# Editing an antibody Fv against a Pseudomonas TetR family regulator

The target, a TetR family transcriptional regulator from Pseudomonas: MAFDRTQQLEQALLAVIAAATKMGVSSDALCAEAVGGLMADRNWQWSLSEHKHGAADEIEEALTKYLLAGVAKSPPTYRESPLL

The starting Fv: VH: DVQLQESGPSLVKPSQTLSLTCSVTGDSITRGFWSWIRKFPGNRLEYMGYVMDDGNTYYNPSLKSRISITRDTSKNQYYLDLNSVTTEDTATYYCANNRSSYWGQGTLVTVSA VL: DIVLTQSPATLSVTPGNSVSLSCRASQSVGVFLHWYQQKSHESPRLLIKYASARFSGIPSRFSGSGSGTDFTLSINSVETEDFGMYFCQQSLRPPFTFGGGTKLEIK

The predicted pose of the binder on its target:
Amino acid sequence: MAFDRTQQLEQALLAVIAAATKMGVSSDALCAEAVGGLMADRNWQWSLSEHKHGAADEIEEALTKYLLAGVAKSPPTYRESPLL
Amino acid sequence: DVQLQESGPSLVKPSQTLSLTCSVTGDSITRGFWSWIRKFPGNRLEYMGYVMDDGNTYYNPSLKSRISITRDTSKNQYYLDLNSVTTEDTATYYCANNRSSYWGQGTLVTVSA
Amino acid sequence: DIVLTQSPATLSVTPGNSVSLSCRASQSVGVFLHWYQQKSHESPRLLIKYASARFSGIPSRFSGSGSGTDFTLSINSVETEDFGMYFCQQSLRPPFTFGGGTKLEIK
Repeated sequence: MAFDRTQQLEQALLAVIAAATKMGVSSDALCAEAVGGLMADRNWQWSLSEHKHGAADEIEEALTKYLLAGVAKSPPTYRESPLL
Repeated sequence: DVQLQESGPSLVKPSQTLSLTCSVTGDSITRGFWSWIRKFPGNRLEYMGYVMDDGNTYYNPSLKSRISITRDTSKNQYYLDLNSVTTEDTATYYCANNRSSYWGQGTLVTVSA
Repeated sequence: DIVLTQSPATLSVTPGNSVSLSCRASQSVGVFLHWYQQKSHESPRLLIKYASARFSGIPSRFSGSGSGTDFTLSINSVETEDFGMYFCQQSLRPPFTFGGGTKLEIK
């Protein structure tokens, strides 16, 4: 396995979400605004309609990973399964 | 293009482990999240859990220590094990891809003595 | 857990008329609300993702609206192939949850 661009981009996205939260922006609000902008085809010059669903999916998955790390202190979260 | 297919027994006895396989073609299970979802009699849907692209898992707290989701990337398959089943686990079980929202056709599993 | 409440439980409609189905979340889910159709003996089919984005191959008579806690799926000029169950699902906070469903039946 030579290059894993996908993992680097995901970690960058997670870092941006975490940094925004540290600056006082809710991760929920940040990601909802970003996905809303993608779906509305805003004037973001880099935003291509053919990628909007895939980009929104990346944001959704990153938010899920961010919340599962426990940083957002969300309502009832999973716990690691015990060995039984 | 993307196809998911559940396989496994249709009848399981109480206290046993329900084990299902999802076989995936047309996409790699290392891309996105891969889920197990079940539909009870009466049309109630429950999101059981998923395996993420990095191999980490999430389990619905309602299932706690009874659920395990694993994968074999060389076969492009992922698996559900649900321990200590009761008749309340009778449901149609679906595997699904979260990103593309493709679902398998579902498999009815009946838990009965 | 975020509870999604769908109403009405059953909706009877004459083909050609329009309907709206409601999904209300117990707390905000932003735009992370999705709509599925499930016909008898079929797997669920994604209709609308992220509250308002029609999924590939979905007829334009289906549309979604809302954000936060109140969401609507609208079907303009219902066709006979549209009958079945409709579910909303949230993906903002694990565990992901489904609504109880609305049955759309042909009058």

Residues are numbered sequentially along each chain, not by an antibody scheme. Binder residues carry VH or VL, and unprefixed residues belong to the target.

The site was mostly helical. VL covered a hydrophobic patch formed by Cys31, Ala32, Val35, Met39 and Leu63, with Asp28 at its edge. Alongside ran an acidic stretch of Asp57, Glu58, Glu60 and Glu61, followed by Thr64, Lys65 and Leu68, which lay against VH. All structures and outcomes here were computed, so they are plausible estimates and not measurements. Each step was made on the incumbent, the best design up to that point.

## Step 1: VL S91T

The edit VL S91T left the predicted hold on the target neither tighter nor looser. In CDR-L3, VL Ser91 lay against Glu60 and hydrogen-bonded to it. Threonine kept the hydroxyl and both interactions, with no evident gain from its extra methyl. The starting design remained the incumbent.

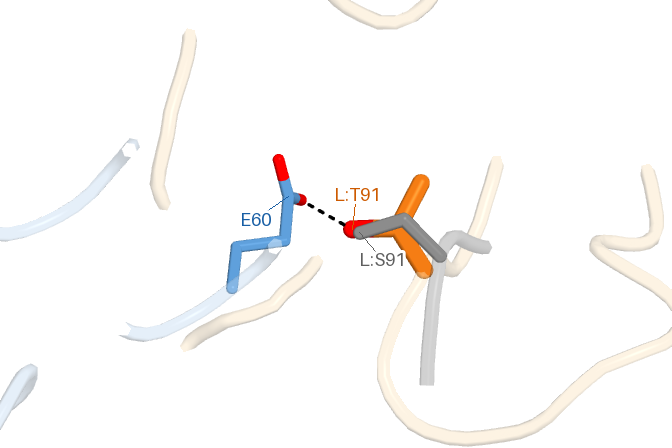
VL S91T beside Glu60, with the old side chain gray, the new one orange and the target blue. In every panel, a dashed line is a polar contact in that particular model; the text goes by what most predictions agree on, which may be fewer bonds.

## Step 2: VH Y58R and VL R93I

With VH Y58R and VL R93I, predicted affinity fell. VH Arg58 still reached Leu68, as the tyrosine had, but VL Ile93 gave up a salt bridge to Asp28 and most of the contact with Leu67. The lost charge pair was a plausible cause, although neither edit was tested alone. Both were dropped.

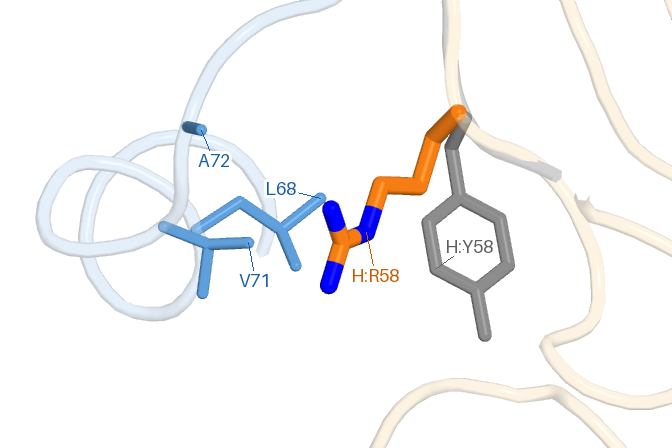
VH Y58R near Leu68, Val71 and Ala72, with the old binder laid onto the new pose.

## Step 3: VL F32W

Relative to the incumbent, modelled binding deteriorated with VL F32W. In CDR-L1, VL Phe32 sat among Cys31, Ala32, Val35, Glu60 and Leu63. Tryptophan touched the same residues, but the pose moved and VL Ser91 lost its packing against Glu60. The larger ring may have crowded the site, and phenylalanine stayed.

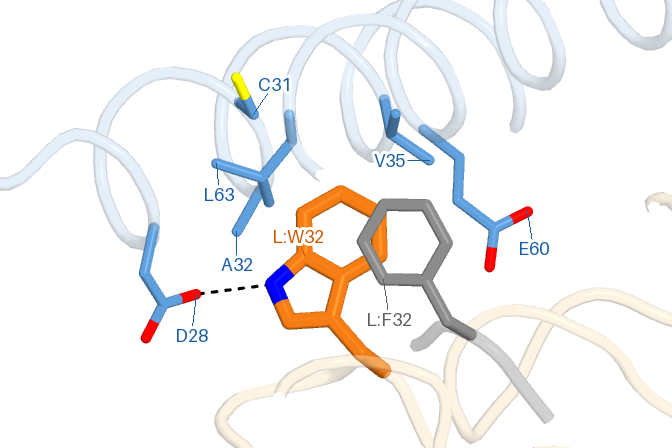
VL F32W among Cys31, Ala32, Val35, Glu60 and Leu63.

## Step 4: VL V31I

The VL V31I variant was judged equivalent to the incumbent in predicted binding. Isoleucine kept the valine's contact with Val35 and also reached Ala32, while VL Ser91 again lost packing on Glu60. These small changes may have cancelled, and the edit was not kept.

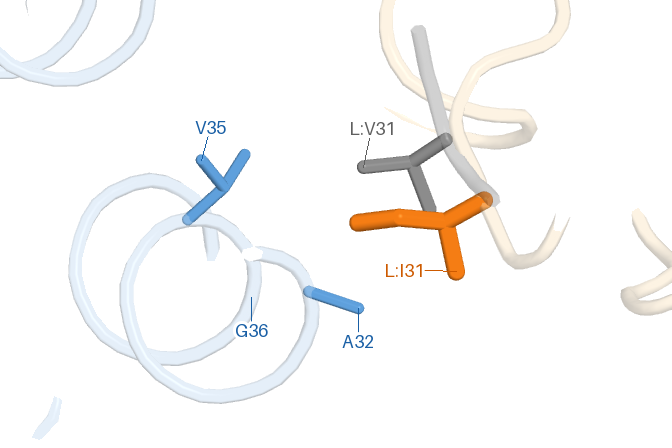
VL V31I near Ala32, Val35 and Gly36.

## Step 5: VL R54H

VL R54H seemed inconsequential for computed binding. Arginine and histidine alike only grazed His53 from this CDR-L2 position, so there was probably little to gain or lose. The incumbent stood.

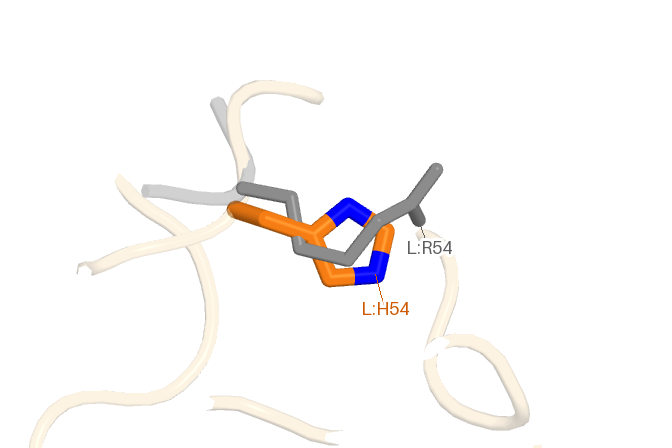
VL R54H, with no target residue close enough to be drawn.

## Step 6: VH D53N and VH N98R

Together, VH D53N and VH N98R tightened the predicted hold, and the pair entered the incumbent. In CDR-H2, VH Asp53 had formed a salt bridge with Lys65, but at the price of lying near Glu10 and Glu61. Asparagine removed that like-charge pairing while still hydrogen-bonding to Lys65.

In CDR-H3, VH Asn98 had made no lasting contact. Arginine reached Glu60 for a salt bridge, and both rested against and hydrogen-bonded to Thr64, although VL Tyr50 lost its hydrogen bond to Glu60. Each edit made the binder more positive opposite an acidic surface, but this step could not divide the credit.

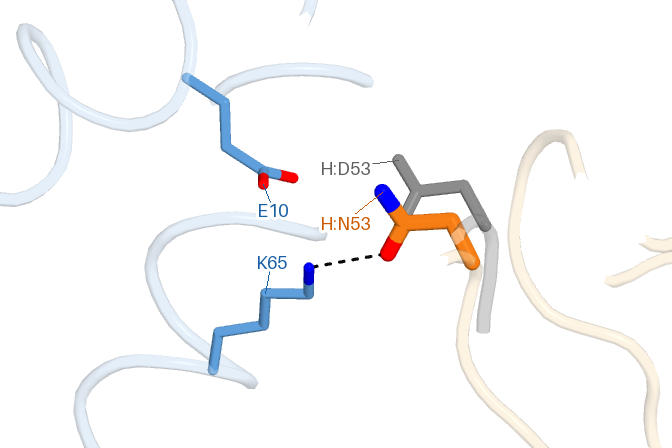
VH D53N with Glu10 and Lys65.

## Step 7: VL A53S and VL S91I

With VL A53S and VL S91I, expected affinity fell, and neither was retained. VL Ser53 added a hydrogen bond to His53, which the alanine had merely touched. However, VL Ile91 had no hydroxyl to offer Glu60, and VL His34 lost its bond to that carboxylate too. Since threonine had been tolerated at VL position 91, depriving Glu60 of polar partners was the likelier explanation.

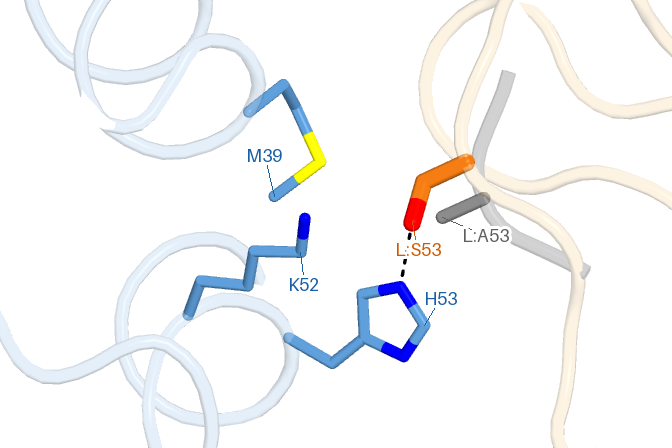
VL A53S near Met39, Lys52 and His53.

## Step 8: VH R98G

Modelled binding deteriorated with VH R98G. Glycine erased the salt bridge to Glu60 and the contacts with Thr64. VL Lys49 and VL Tyr50 picked up interactions with Glu60, apparently without making up the loss. This single edit supported a contribution from VH Arg98, which stayed, though glycine may also have loosened the loop.

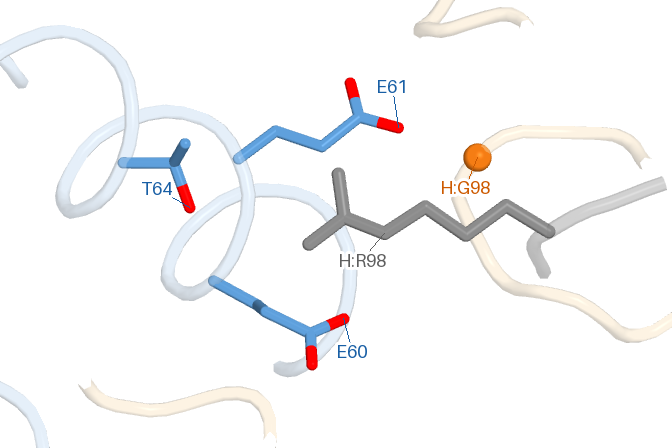
VH R98G with Glu60, Glu61 and Thr64.

## Step 9: VH R99S and VL G30R

The variant with VH R99S and VL G30R was judged equivalent in predicted binding. VH Ser99 surrendered salt bridges to Glu58 and Glu61. Meanwhile VL Arg30, replacing a glycine that scarcely reached Ala32, lay across Asp28, Ala29 and Ala32 and paired with the charge of Asp28. A gain on one side may have offset a loss on the other. Neither edit was carried forward.

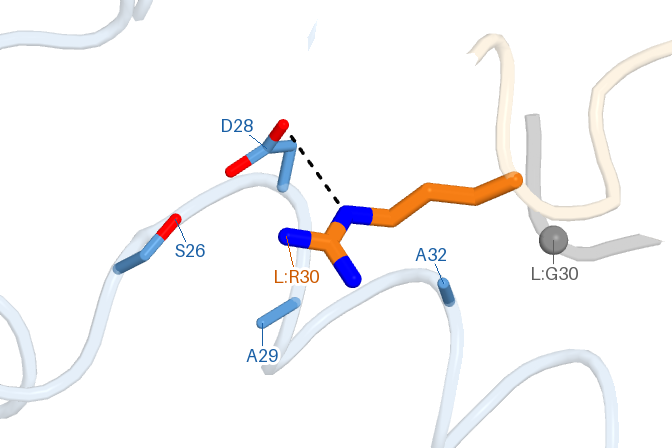
VL G30R near Ser26, Asp28, Ala29 and Ala32.

## Step 10: VL G30Y

VL G30Y appeared favorable to computed binding and joined the incumbent. The tyrosine covered Asp28, Ala29 and Ala32, much as arginine had, this time with VH Arg99 intact. A broad ring probably suited the shallow surface made by the small alanines. In the adjusted pose, VL Ala53 also met Met39 and VL Arg93 met Leu67.

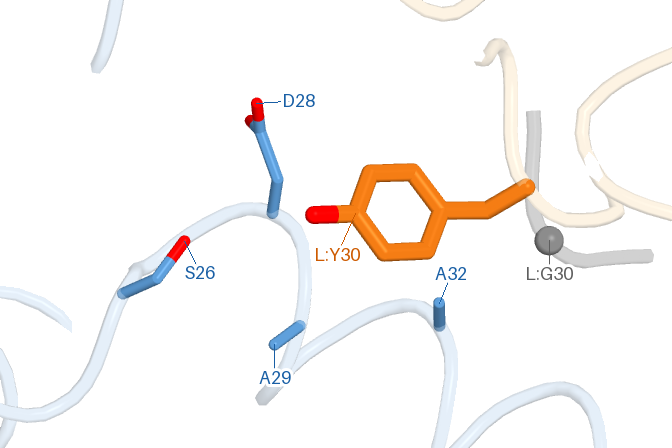
VL G30Y near Ser26, Asp28, Ala29 and Ala32.

## Step 11: VL F32Y

The edit VL F32Y made the predicted hold much looser and was rejected. Tyrosine preserved the phenylalanine's packing and even added a hydrogen bond to the Cys31 backbone, so the contacts did not explain the loss. Possibly, burying a hydroxyl in this snug, largely nonpolar site cost more than the bond returned.

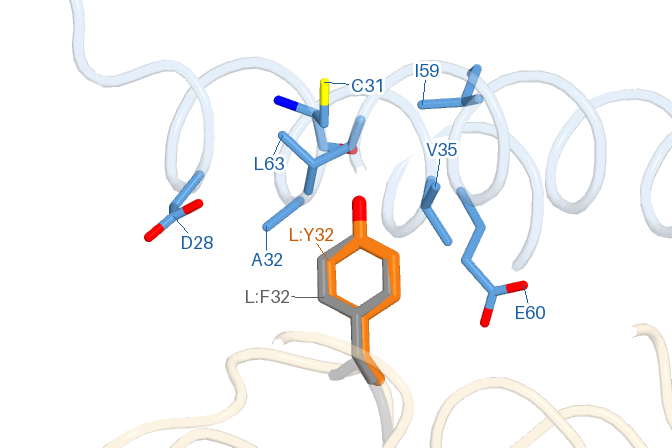
VL F32Y among Cys31, Ala32, Val35, Ile59, Glu60 and Leu63.

## Step 12: VH T57S and VL F32I

With VH T57S and VL F32I, predicted affinity fell, and the incumbent stood. Neither threonine nor serine at VH position 57 engaged the target. VL Ile32 failed to reach Cys31 and Leu63, and VL Tyr30 slipped off Asp28. An underfilled hydrophobic site was the more likely cause, though the edits were not separated.

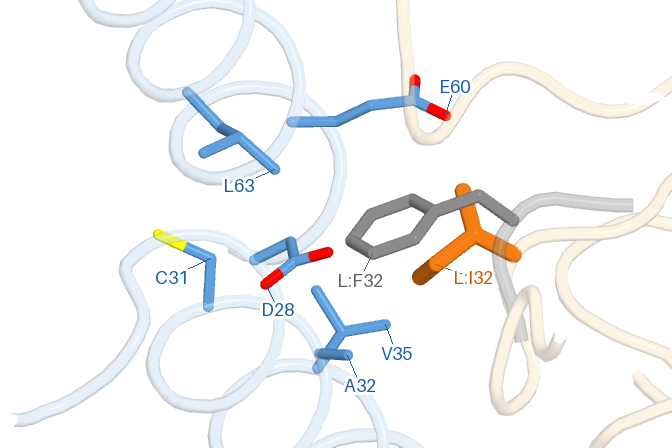
VL F32I with Cys31, Ala32, Val35, Glu60 and Leu63.

## Step 13: VH F33L and VL S91T

Modelled binding was essentially unchanged by VH F33L with VL S91T. In CDR-H1, VH Phe33 had rested on Glu61, Thr64 and Lys65, whereas leucine only brushed the first two. VL Thr91 again kept the bond to Glu60. New packing of VH Met52 on Glu61 and VH Arg98 on Glu60 may have compensated for the missing ring. The pair was not adopted.

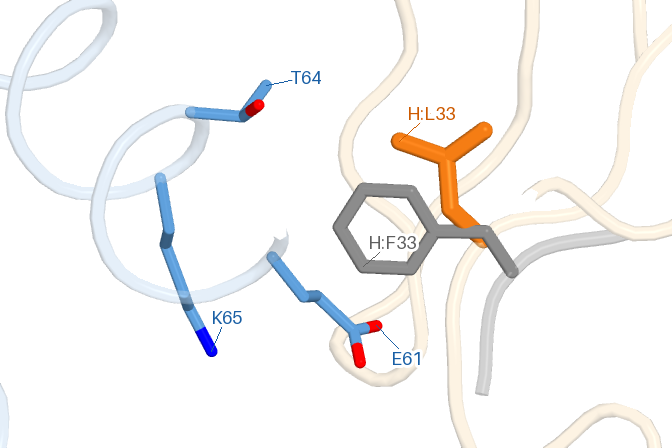
VH F33L with Glu61, Thr64 and Lys65.

## Step 14: VH M52D

The VH M52D variant was judged better in predicted binding and became the incumbent. Methionine had simply lain against Lys65, while aspartate kept that contact and added a salt bridge. This presumably outweighed the approach of VH Asp54 to Glu10 as the pose moved. Unlike the original VH Asp53, the new carboxylate reached the lysine without itself coming close to the target's glutamates.

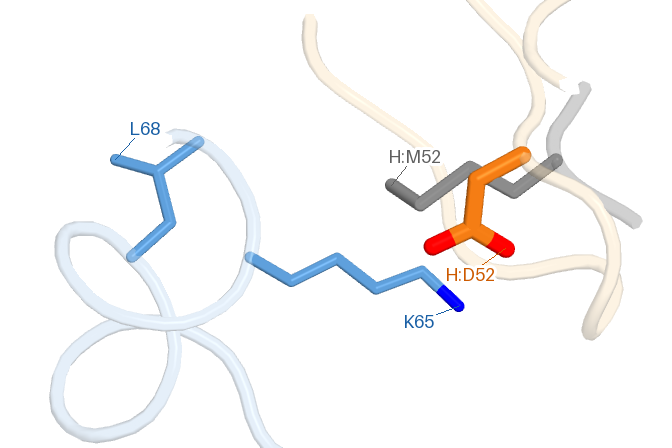
VH M52D with Lys65 and Leu68.

## Step 15: VL Y50L and VL F96Y

VL Y50L with VL F96Y appeared strongly unfavorable to computed binding, and both were discarded. In CDR-L2, VL Tyr50 had spanned the hydrophobic and acidic surfaces, hydrogen-bonding to the backbone of Ala56 and Asp57 and to the side chains of Asp57 and Glu60. Leucine retained only the packing on Val35 and Met39, and VL His34 also lost its bond to Glu60. VL Tyr96 gained a hydrogen bond to Thr64, which probably fell far short of replacing that network.

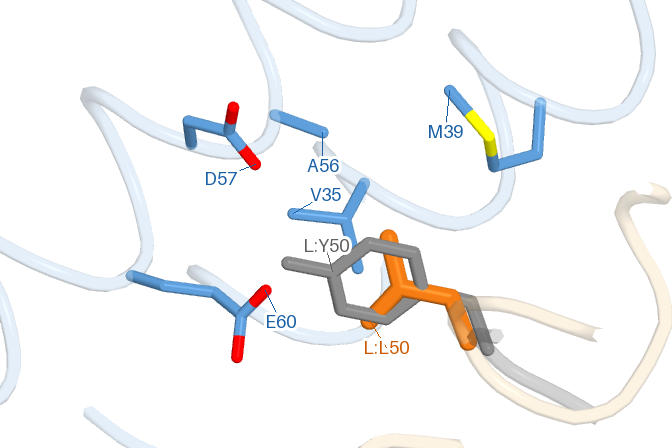
VL Y50L with Val35, Met39, Ala56, Asp57 and Glu60.

## Step 16: VL Y30P and VL F96Y

The edits VL Y30P and VL F96Y loosened the predicted hold and were dropped. Proline touched only Ala32, leaving Asp28 and Ala29, and VL Tyr96 this time just grazed Thor64, as phenylalanine had. Losing the VL Tyr30 ring was a reasonable explanation, but VL F96Y was never tried alone and could have contributed here and in step 15.

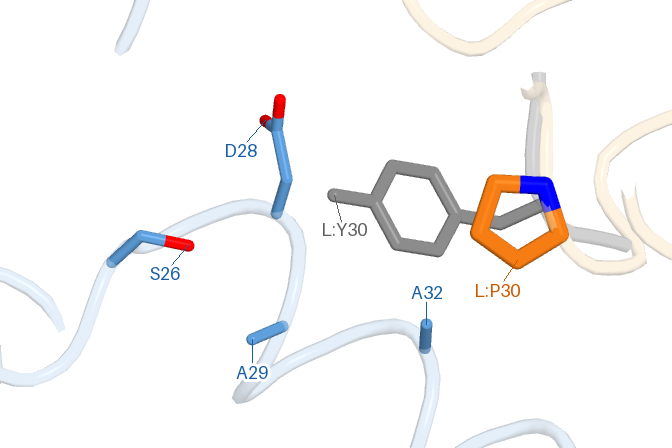
VL Y30P near Ser26, Asp28, Ala29 and Ala32.

## Step 17: VH T57F

With VH T57F, expected affinity stayed about where it was. Phenylalanine reached Arg79, where threonine had made no stable contact. Arg79 lay in a loop, and packing on so peripheral a side chain may have been worth little. The edit was not kept.

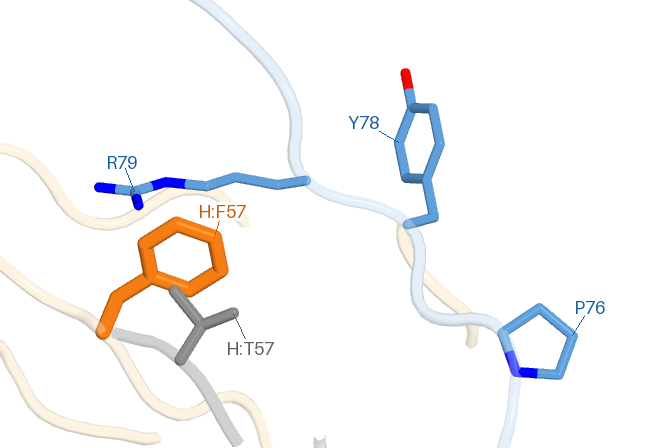
VH T57F near Pro76, Tyr78 and Arg79.

## The final design

The best design overall: VH: DVQLQESGPSLVKPSQTLSLTCSVTGDSITRGFWSWIRKFPGNRLEYMGYVDNDGNTYYNPSLKSRISITRDTSKNQYYLDLNSVTTEDTATYYCANRRSSYWGQGTLVTVSA VL: DIVLTQSPATLSVTPGNSVSLSCRASQSVYVFLHWYQQKSHESPRLLIKYASARFSGIPSRFSGSGSGTDFTLSINSVETEDFGMYFCQQSLRPPFTFGGGTKLEIK

It carried VH M52D, VH D53N, VH N98R and VL G30Y, and was predicted to bind far better than the starting Fv, with a confidently modelled interface. Its VH framework also met Arg79, through VH Thr70, VH Tyr79 and VH Asp81, none of which was edited.

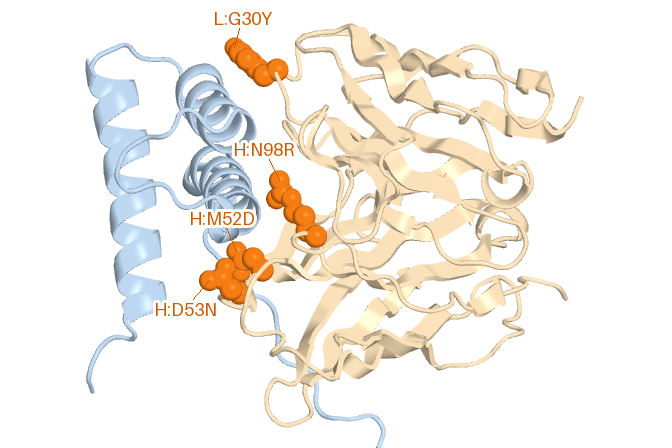
The final complex, with the target pale blue, the binder pale orange and the side chains that differ from the start as orange spheres.

## What this target wants from a binder

On the hydrophobic patch, the predictions favored particular aromatic side chains: VL Tyr30 over Ala29 and Ala32, VL Phe32 against Cys31 and Leu63, and VL Tyr50 linking that patch to the acidic stretch. Around Glu60 they favored the long, positive VH Arg98, with VL His34 and a small hydroxyl side chain at VL position 91 as polar partners. At Lys65 the preferred charge reversed, with VH Asp52 facing the lysine and neutral VH Asn53 nearer the target's glutamates.

The predictions argued against making VL Phe32 larger or, above all, hydroxylated, and against removing the side chain of VH Arg98. Less directly, paired edits cautioned against isoleucine at VL position 32, 91 or 93, leucine at VL position 50 and proline at VL position 30. Extra contact alone, as from VL Ile31 or VH Phe57, brought no predicted gain.